Mutating an antibody Fv against a bacterial deazaflavin-dependent oxidoreductase

The binder covers a patch of loops, a short stretch of strand and some neighboring helix, where acidic side chains lie among aromatic ones. The target is a bacterial deazaflavin-dependent oxidoreductase of the nitroreductase family. All structures and binding changes here come from a prediction model's assessment of each interface, not from measurement.

Target sequence: MRMTNQTIHQHTGDDFCYLTTTGRVTGRPHEIEIWFALHENMLYMLSGGREKSDWVKNLQKNPQVRVRFGGETLQGHARIVTDEGEDALARRIVVAKYQPRGTDDLTEWGRTSLAVAVDMAG

Starting Fv: VH: EVQLVESGGGLVQPGGSLRLSCAASGFTISDYYIHWVRQAPGKGLEWVASIKASGSFTSYADSVKGRFTISADTSKNTAYLQMNSLRAEDTAVYYCARSDEVPSDSGGRQYVIFYWGQGTLVTVSS VL: DIQMTQSPSSLSASVGDRVTITCRASQSVANYLAWYQQKPGKAPKLLIYSASNLQSGVPSRFSGSRSGTDFTLTISSLQPEDFATYYCQQNFRYYTFGQGTKVEIK

Predicted starting complex, target first:
Amino acid sequence: MRMTNQTIHQHTGDDFCYLTTTGRVTGRPHEIEIWFALHENMLYMLSGGREKSDWVKNLQKNPQVRVRFGGETLQGHARIVTDEGEDALARRIVVAKYQPRGTDDLTEWGRTSLAVAVDMAG
Amino acid sequence: EVQLVESGGGLVQPGGSLRLSCAASGFTISDYYIHWVRQAPGKGLEWVASIKASGSFTSYADSVKGRFTISADTSKNTAYLQMNSLRAEDTAVYYCARSDEVPSDSGGRQYVIFYWGQGTLVTVSS
Amino acid sequence: DIQMTQSPSSLSASVGDRVTITCRASQSVANYLAWYQQKPGKAPKLLIYSASNLQSGVPSRFSGSRSGTDFTLTISSLQPEDFATYYCQQNFRYYTFGQGTKVEIK
Repeated sequence: MRMTNQTIHQHTGDDFCYLTTTGRVTGRPHEIEIWFALHENMLYMLSGGREKSDWVKNLQKNPQVRVRFGGETLQGHARIVTDEGEDALARRIVVAKYQPRGTDDLTEWGRTSLAVAVDMAG
Repeated sequence: EVQLVESGGGLVQPGGSLRLSCAASGFTISDYYIHWVRQAPGKGLEWVASIKASGSFTSYADSVKGRFTISADTSKNTAYLQMNSLRAEDTAVYYCARSDEVPSDSGGRQYVIFYWGQGTLVTVSS
Repeated sequence: DIQMTQSPSSLSASVGDRVTITCRASQSVANYLAWYQQKPGKAPKLLIYSASNLQSGVPSRFSGSRSGTDFTLTISSLQPEDFATYYCQQNFRYYTFGQGTKVEIK
């Protein structure tokens, strides 16, 4: 799995990755297209709906997830970010990636969203 | 009732200037993004500019950068498009529009234009 | 820049026909795609947002679908009031409209 770091960093500039969580009610896979940023072997995402988002509820029940970049799929372990420094990092790099791409001011969204990490080395 | 009423269109010579107004009613513009979208006669729609109407964040299409300025006066509930150095290809009906955020299951955001004004015609001709 | 290529440019169809209009994005826009109807002399009207969500008040004969970067607007049974020009629009990176599809009723 150490070699997966080189593979995923080719995708740092991708607009979307594809996160598959296990449906908390159905047990079925649910894939979504999602904004993300990469730092080392961690994938970071923000949830504007916080814990109310279905993908967050799913990963809280089953933290084993899959992440697809282009045609390549990796297994990962998802968690809500609780460390203050990691939380600040996650918000900063996601906003920095997406703020220059559109017409939306992401400042407040970045401040108030829930940060979620996926450890793809583990 | 959400309404957007454009005014200020007219005939202007190339190189001239014109200011369009978009008077909003039924909502407070400082809470929303306001857009200008234009349509040349017999042609399609082209996005021109956007503002978070508090005045802190603006975006422009490449075709108008440096010539057009979008602004808002929240005390008058009105957005503006200042058009300088006008060219014949700027001839169009100019629509004012409001977007609203739509729900997203992803970790991103989406805004969609729901409301349009009636448009105001700008003709750039010698 | 994300370009949206619409096809066909125009079409003629009879009342009751199934009509399909296609829009292709030059790169992924996920579901950041809206469809608008514009009648002559009027402002555009939102039909569909997020690729497939029908706007309130829009007849159920309108539907939207997506396959990768290809998006489709379908009118299941064309009505006389559906004479209009239809535009797709991506709203992921700024705003880009397709060039439009004019639908004429025979």

Binder residues are marked HC (heavy chain) or LC (light chain), and unmarked residues are the target's. Numbering is sequential along each chain. Each variant is built on the current lead, initially the starting Fv, and combines mutations, so individual effects can only be inferred.

1. HC Ser59, against Thr103, goes to Thr, and HC Gly107, grazing Ile34 and Trp35, to Asp. This leaves the predicted hold far looser. HC Thr59 keeps its contact and HC Asp107 meets Ile34, but LC Tyr32 loses Phe16 and Trp35. A carboxylate probably suits these hydrophobic surroundings poorly.

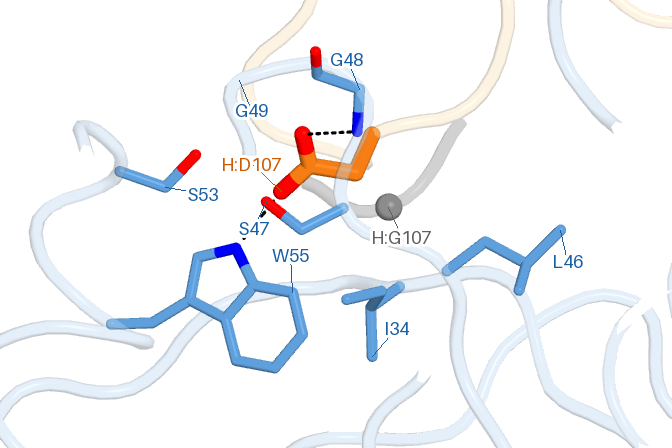
HC Gly107 to Asp near Ile34, Leu46 and Trp55, with the old side chain gray, the new one orange and target residues blue. Only one of the repeated predictions is pictured each time, with dashes for its possible hydrogen bonds; some don't hold up in repeat predictions, and the text doesn't count them.

2. HC Gly107 goes to Tyr, and LC Tyr94, lying along Arg101 to Thr103, to Ile. With these, the modelled hold loosens sharply. HC Tyr107 reaches Phe16 and Glu33 through Trp35, but LC Ile94 keeps only Thr103, and LC Ala30 and LC Tyr32 lose contacts. The new ring may crowd out the light chain.

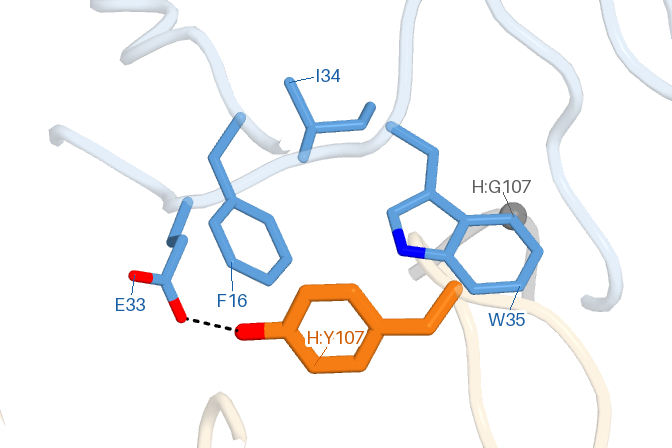
HC Gly107 to Tyr by Phe16, Glu33 and Trp35, with the old binder laid onto the new pose.

3. HC Arg109, salt-bridged to Asp104 and touching Trp109, goes to Pro, and LC Ala30, against Phe16 and Glu33, to Leu. The binder is predicted to hold on more tightly, making this the current lead. HC Pro109 meets Leu106 and Trp109, LC Leu30 keeps the same partners, and HC Lys52 pairs with Asp105. Proline plausibly suits the hydrophobic spot and stiffens its loop.

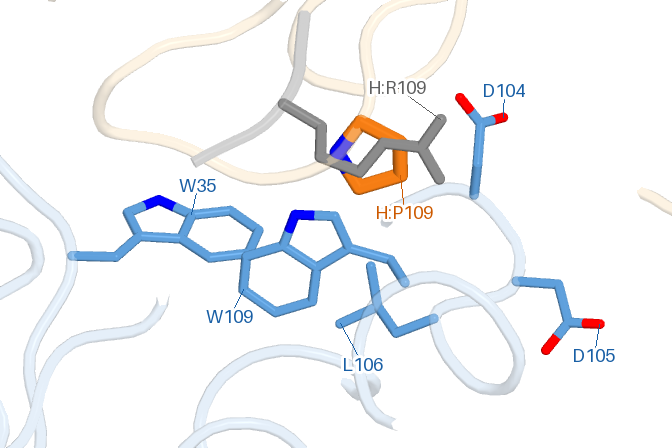
HC Arg109 to Pro near Asp104, Leu106 and Trp109.

4. HC Gly107, brushing Trp35 and Trp109, goes to Lys, and HC Tyr111, against Asp104, to Phe. The model reports impaired binding. HC Lys107 forms a salt bridge with Glu33 and HC Phe111 stays on Asp104, but HC Tyr33, HC Lys52 and HC Phe57 lose contacts at Asp104 and Asp105. One new charge pair apparently cannot compensate.

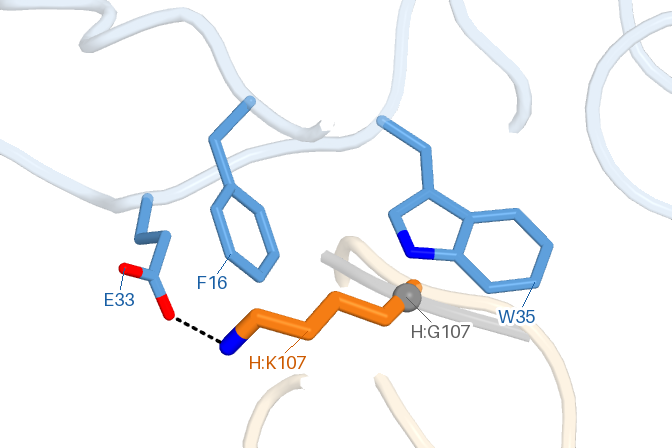
HC Gly107 to Lys beside Phe16, Glu33 and Trp35.

5. HC Tyr33, on Asp104 and the Asp105 backbone, goes to Ile; HC Ser106, along Glu33 to Trp35, to Pro; and LC Phe92, against Phe16 and Trp35, to Leu. Predicted binding is about a tie, and the current lead stays. Side-chain hydrogen bonds to the Asp105 and Glu33 backbones vanish while the packing survives, suggesting those bonds are dispensable.

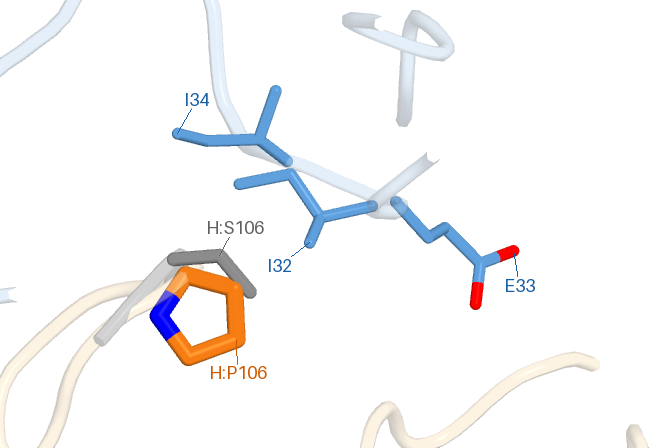
HC Ser106 to Pro beside Ile32, Glu33 and Ile34.

6. HC Ser106 goes to Thr, and LC Arg93, salt-bridged to Asp15 and resting against Arg101, to Pro. This leaves the computed hold looser. HC Thr106 keeps serine's contacts and adds Ile32, whereas LC Pro93 gives up Asp15 and Arg101. The missing salt bridge is a likely cause.

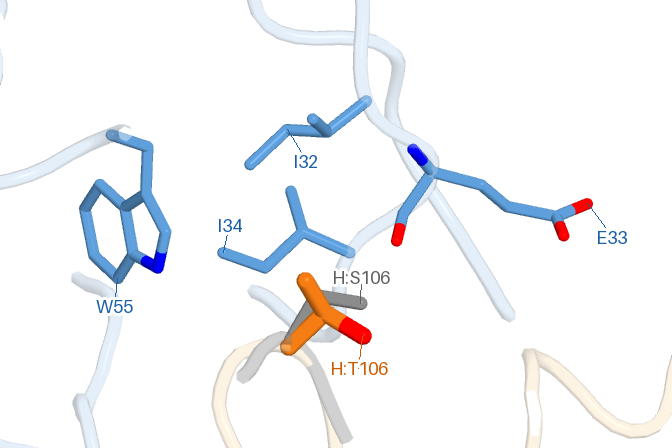
HC Ser106 to Thr near Ile32, Glu33 and Ile34.

7. HC Ser106 goes to Asn, and LC Leu30, against Phe16 and Glu33, to Lys. The predicted hold loosens greatly. HC Asn106 keeps the hydrogen bonds but loses Ile34, and LC Lys30 touches only Phe16, without pairing with Glu33. The lysine may bring its charge to a nonpolar surface for no return.

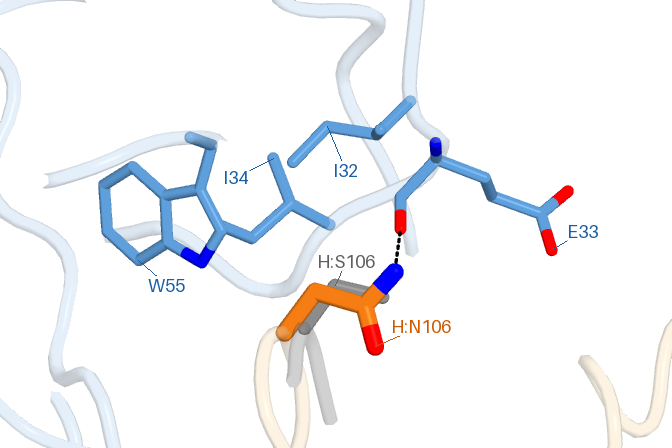
HC Ser106 to Asn near Glu33, Ile34 and Trp55.

8. HC Phe57, against Asp104 and Asp105, goes to Arg; HC Gly107 to Arg; and LC Gln27, skimming Asp15, to Tyr. The modelled binder holds on far more loosely. HC Arg57 keeps only Asp105, HC Arg107 bonds to the Glu33 backbone, and LC Tyr27 bonds to Asp15. Neither new arginine finds a salt bridge, and those of HC Lys52 and LC Arg93 break, which probably contributes.

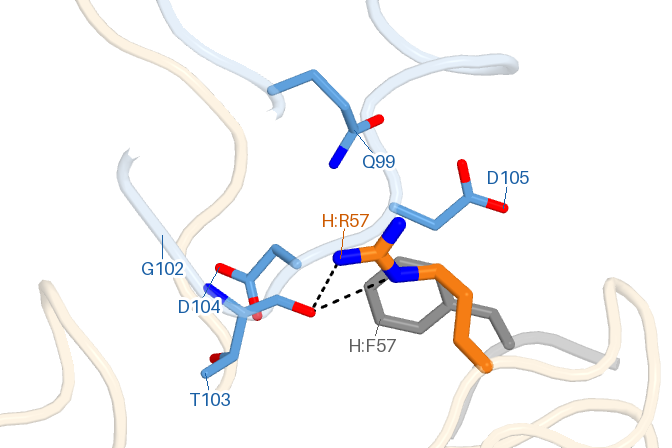
HC Phe57 to Arg beside Thr103, Asp104 and Asp105.

9. HC Lys52, paired with Asp105, goes to Arg; HC Asp105, bonded to Ser53 and Trp55, to Lys; and HC Gly108, grazing Trp35 and Trp109, to Leu. The model predicts severely impaired binding. HC Leu108 gains hydrophobic contacts, but the other two largely disengage and HC Pro109 leaves Leu106. The loop seems to be pushed out of place.

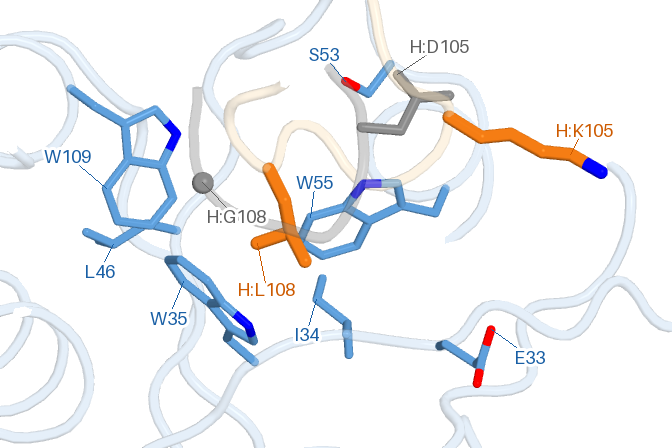
HC Gly108 to Leu and HC Asp105 to Lys near Trp35, Ser53, Trp55 and Trp109.

10. HC Gly107 goes to Ile and HC Gly108 to Arg; both glycines only brush Trp35 and Trp109. On predicted binding, the advantage goes to the current lead. Both new residues meet Trp35 and HC Arg108 pairs with Asp104, yet HC Pro109 again loses Leu106. The loop may need glycine's backbone freedom more than extra contacts.

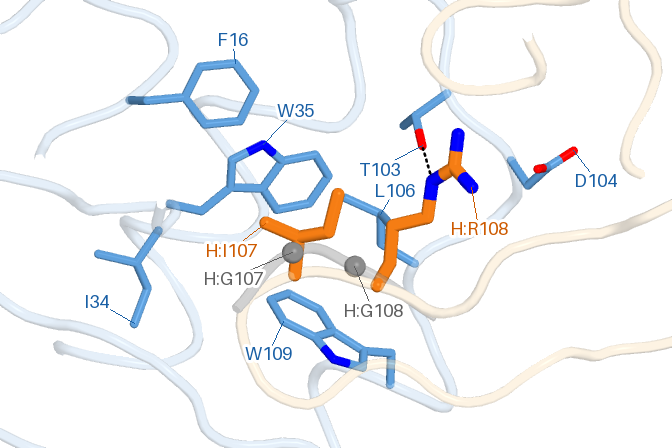
HC Gly107 to Ile and HC Gly108 to Arg near Trp35, Asp104, Leu106 and Trp109.

11. HC Ile29, with no stable contact, goes to Val; HC Pro109, against Leu106 and Trp109, back to Arg; and LC Arg93, paired with Asp15, to Ser. This leaves the predicted hold far looser. The model cannot place the binder reliably, so there are no new contacts to explain the result.

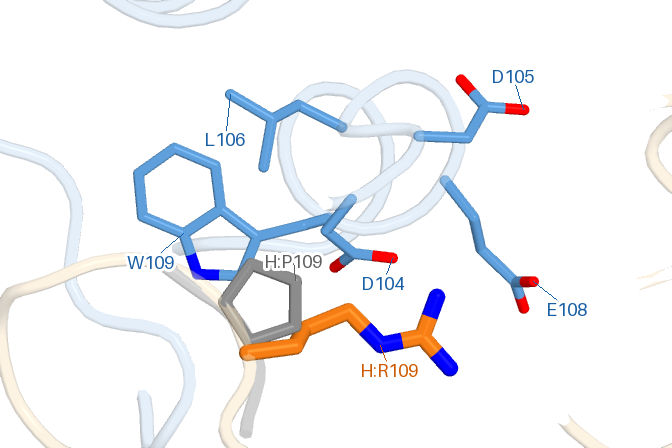
HC Pro109 to Arg near Asp104, Leu106 and Trp109.

12. HC Phe57, on Asp104 and Asp105, goes to Tyr; HC Pro109, on Leu106 and Trp109, to Leu; and LC Phe92, on Phe16 and Trp35, to Met. The computed hold loosens sharply. HC Tyr57 adds a hydrogen bond to Gln99, but HC Leu109 loses Leu106 and LC Met92 loses Trp35. Side-chain shape seems to matter beyond hydrophobicity alone.

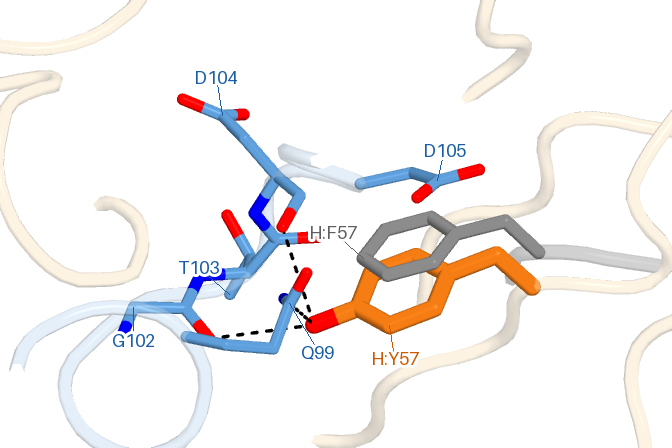
HC Phe57 to Tyr beside Gln99, Asp104 and Asp105.

13. HC Gly55 goes to Ser and LC Asn91 to Ser, neither having a stable contact, while LC Leu30, against Phe16 and Glu33, returns to Ala. The binder is expected to hold on more tightly and becomes the current lead. HC Ser55 bonds to Asp105 as HC Lys52 lets go, and HC Pro109 adds Trp35. LC Ala30 keeps both partners and LC Ser91 has none. The new heavy-chain contacts may explain the gain.

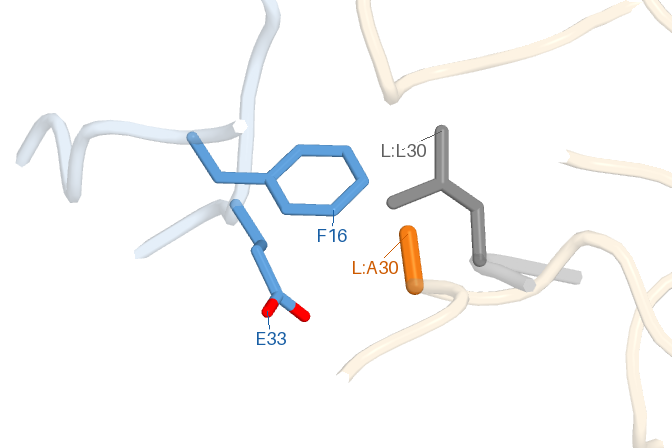
LC Leu30 to Ala beside Phe16 and Glu33.

14. HC Ser106, bonded to the Glu33 and Trp35 backbones, goes to Tyr, and HC Gly108, skimming Trp35 and Trp109, to Phe. Modelled binding is badly impaired. HC Phe108 reaches Phe16, Ile34 and Trp35, but HC Tyr106 loses both bonds and LC Ala30 leaves Phe16. Two rings are probably too bulky here.

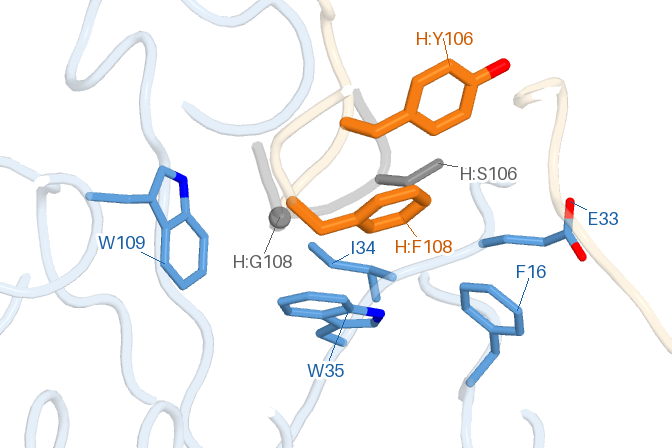
HC Ser106 to Tyr and HC Gly108 to Phe near Phe16, Glu33, Ile34 and Trp35.

15. HC Gly108 goes to Ser; LC Arg93, engaging Asp15 and Arg101, to Gly; and LC Tyr94, backbone-bonded to Gly102, to Phe. The predicted advantage lies heavily with the current lead. HC Ser108 touches Trp35, LC Gly93 loses the salt bridge, and LC Phe94 shifts to Thr103. HC Asp105 also approaches Asp54, so repulsion may compound the lost anchor.

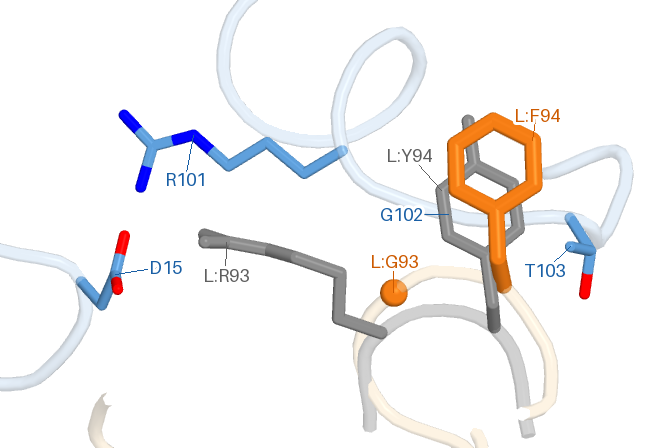
LC Arg93 to Gly and LC Tyr94 to Phe near Asp15, Arg101, Gly102 and Thr103.

16. HC Ser99, with no stable contact, goes to Ala; HC Ser106, bonded to Glu33 and Trp35, to Ala; and LC Arg93, engaging Asp15 and Arg101, to Lys. This leaves the predicted hold tighter, and all three carry forward. HC Ala99 makes no stable contact and HC Ala106 only slight ones, while HC Ser59 bonds to the Gly102 backbone. LC Lys93 keeps the Asp15 salt bridge without the close approach of like charges at Arg101, a plausible source of the gain.

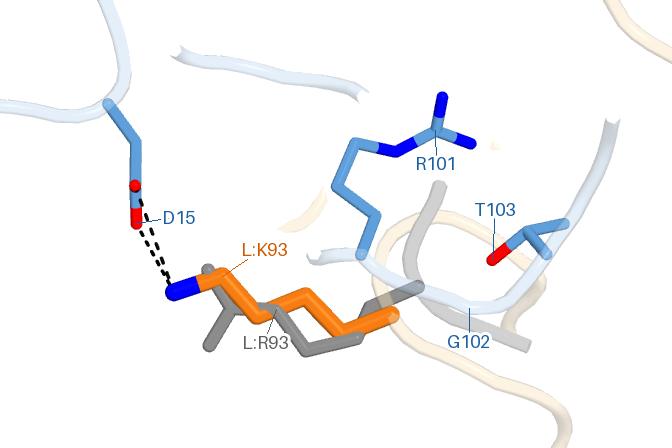
LC Arg93 to Lys near Asp15 and Arg101.

Variant 16 is the best overall, with a confidently modelled interface and far better predicted binding than the start. It carries HC Gly55 to Ser, HC Ser99 to Ala, HC Ser106 to Ala, HC Arg109 to Pro, LC Asn91 to Ser and LC Arg93 to Lys.

Final Fv: VH: EVQLVESGGGLVQPGGSLRLSCAASGFTISDYYIHWVRQAPGKGLEWVASIKASSSFTSYADSVKGRFTISADTSKNTAYLQMNSLRAEDTAVYYCARADEVPSDAGGPQYVIFYWGQGTLVTVSS VL: DIQMTQSPSSLSASVGDRVTITCRASQSVANYLAWYQQKPGKAPKLLIYSASNLQSGVPSRFSGSRSGTDFTLTISSLQPEDFATYYCQQSFKYYTFGQGTKVEIK

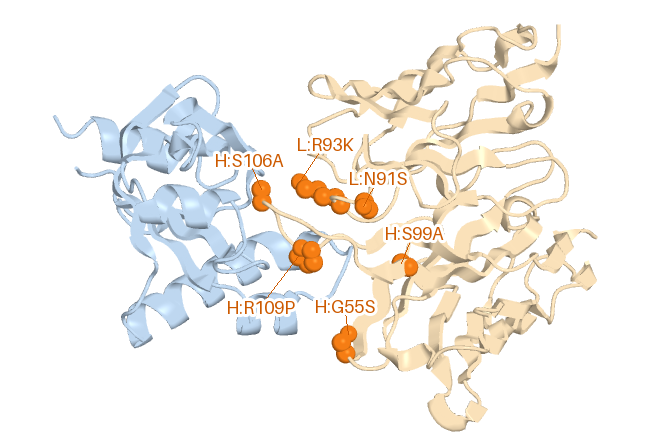
The final complex, with the target pale blue, the binder pale orange and side chains that differ from the start as orange spheres.

So what does this target want? The predictions favor aromatic cover for the loop from Gly102 to Asp105, supplied by HC Tyr33, HC Phe57, HC Tyr111, LC Tyr94 and LC Tyr95, with small polar HC Ser55 and HC Ser59 alongside. Around Phe16 and Trp35 they favor LC Tyr32, nonpolar LC Ala30 and LC Phe92, although leucine appears tolerated at the last two. Compact HC Pro109 suits Trp35, Leu106 and Trp109.

Positive charge looks useful where it has a partner, as LC Lys93 has in Asp15 and LC Arg66 in Glu33. The predictions argue against scattering more over the acidic surface, removing the charge at LC position 93, or replacing LC Tyr94. They also favor a small residue at HC position 106 and keeping HC Gly107 and HC Gly108. Every variant that replaces either glycine fares worse despite new contacts, though none tests such a mutation alone.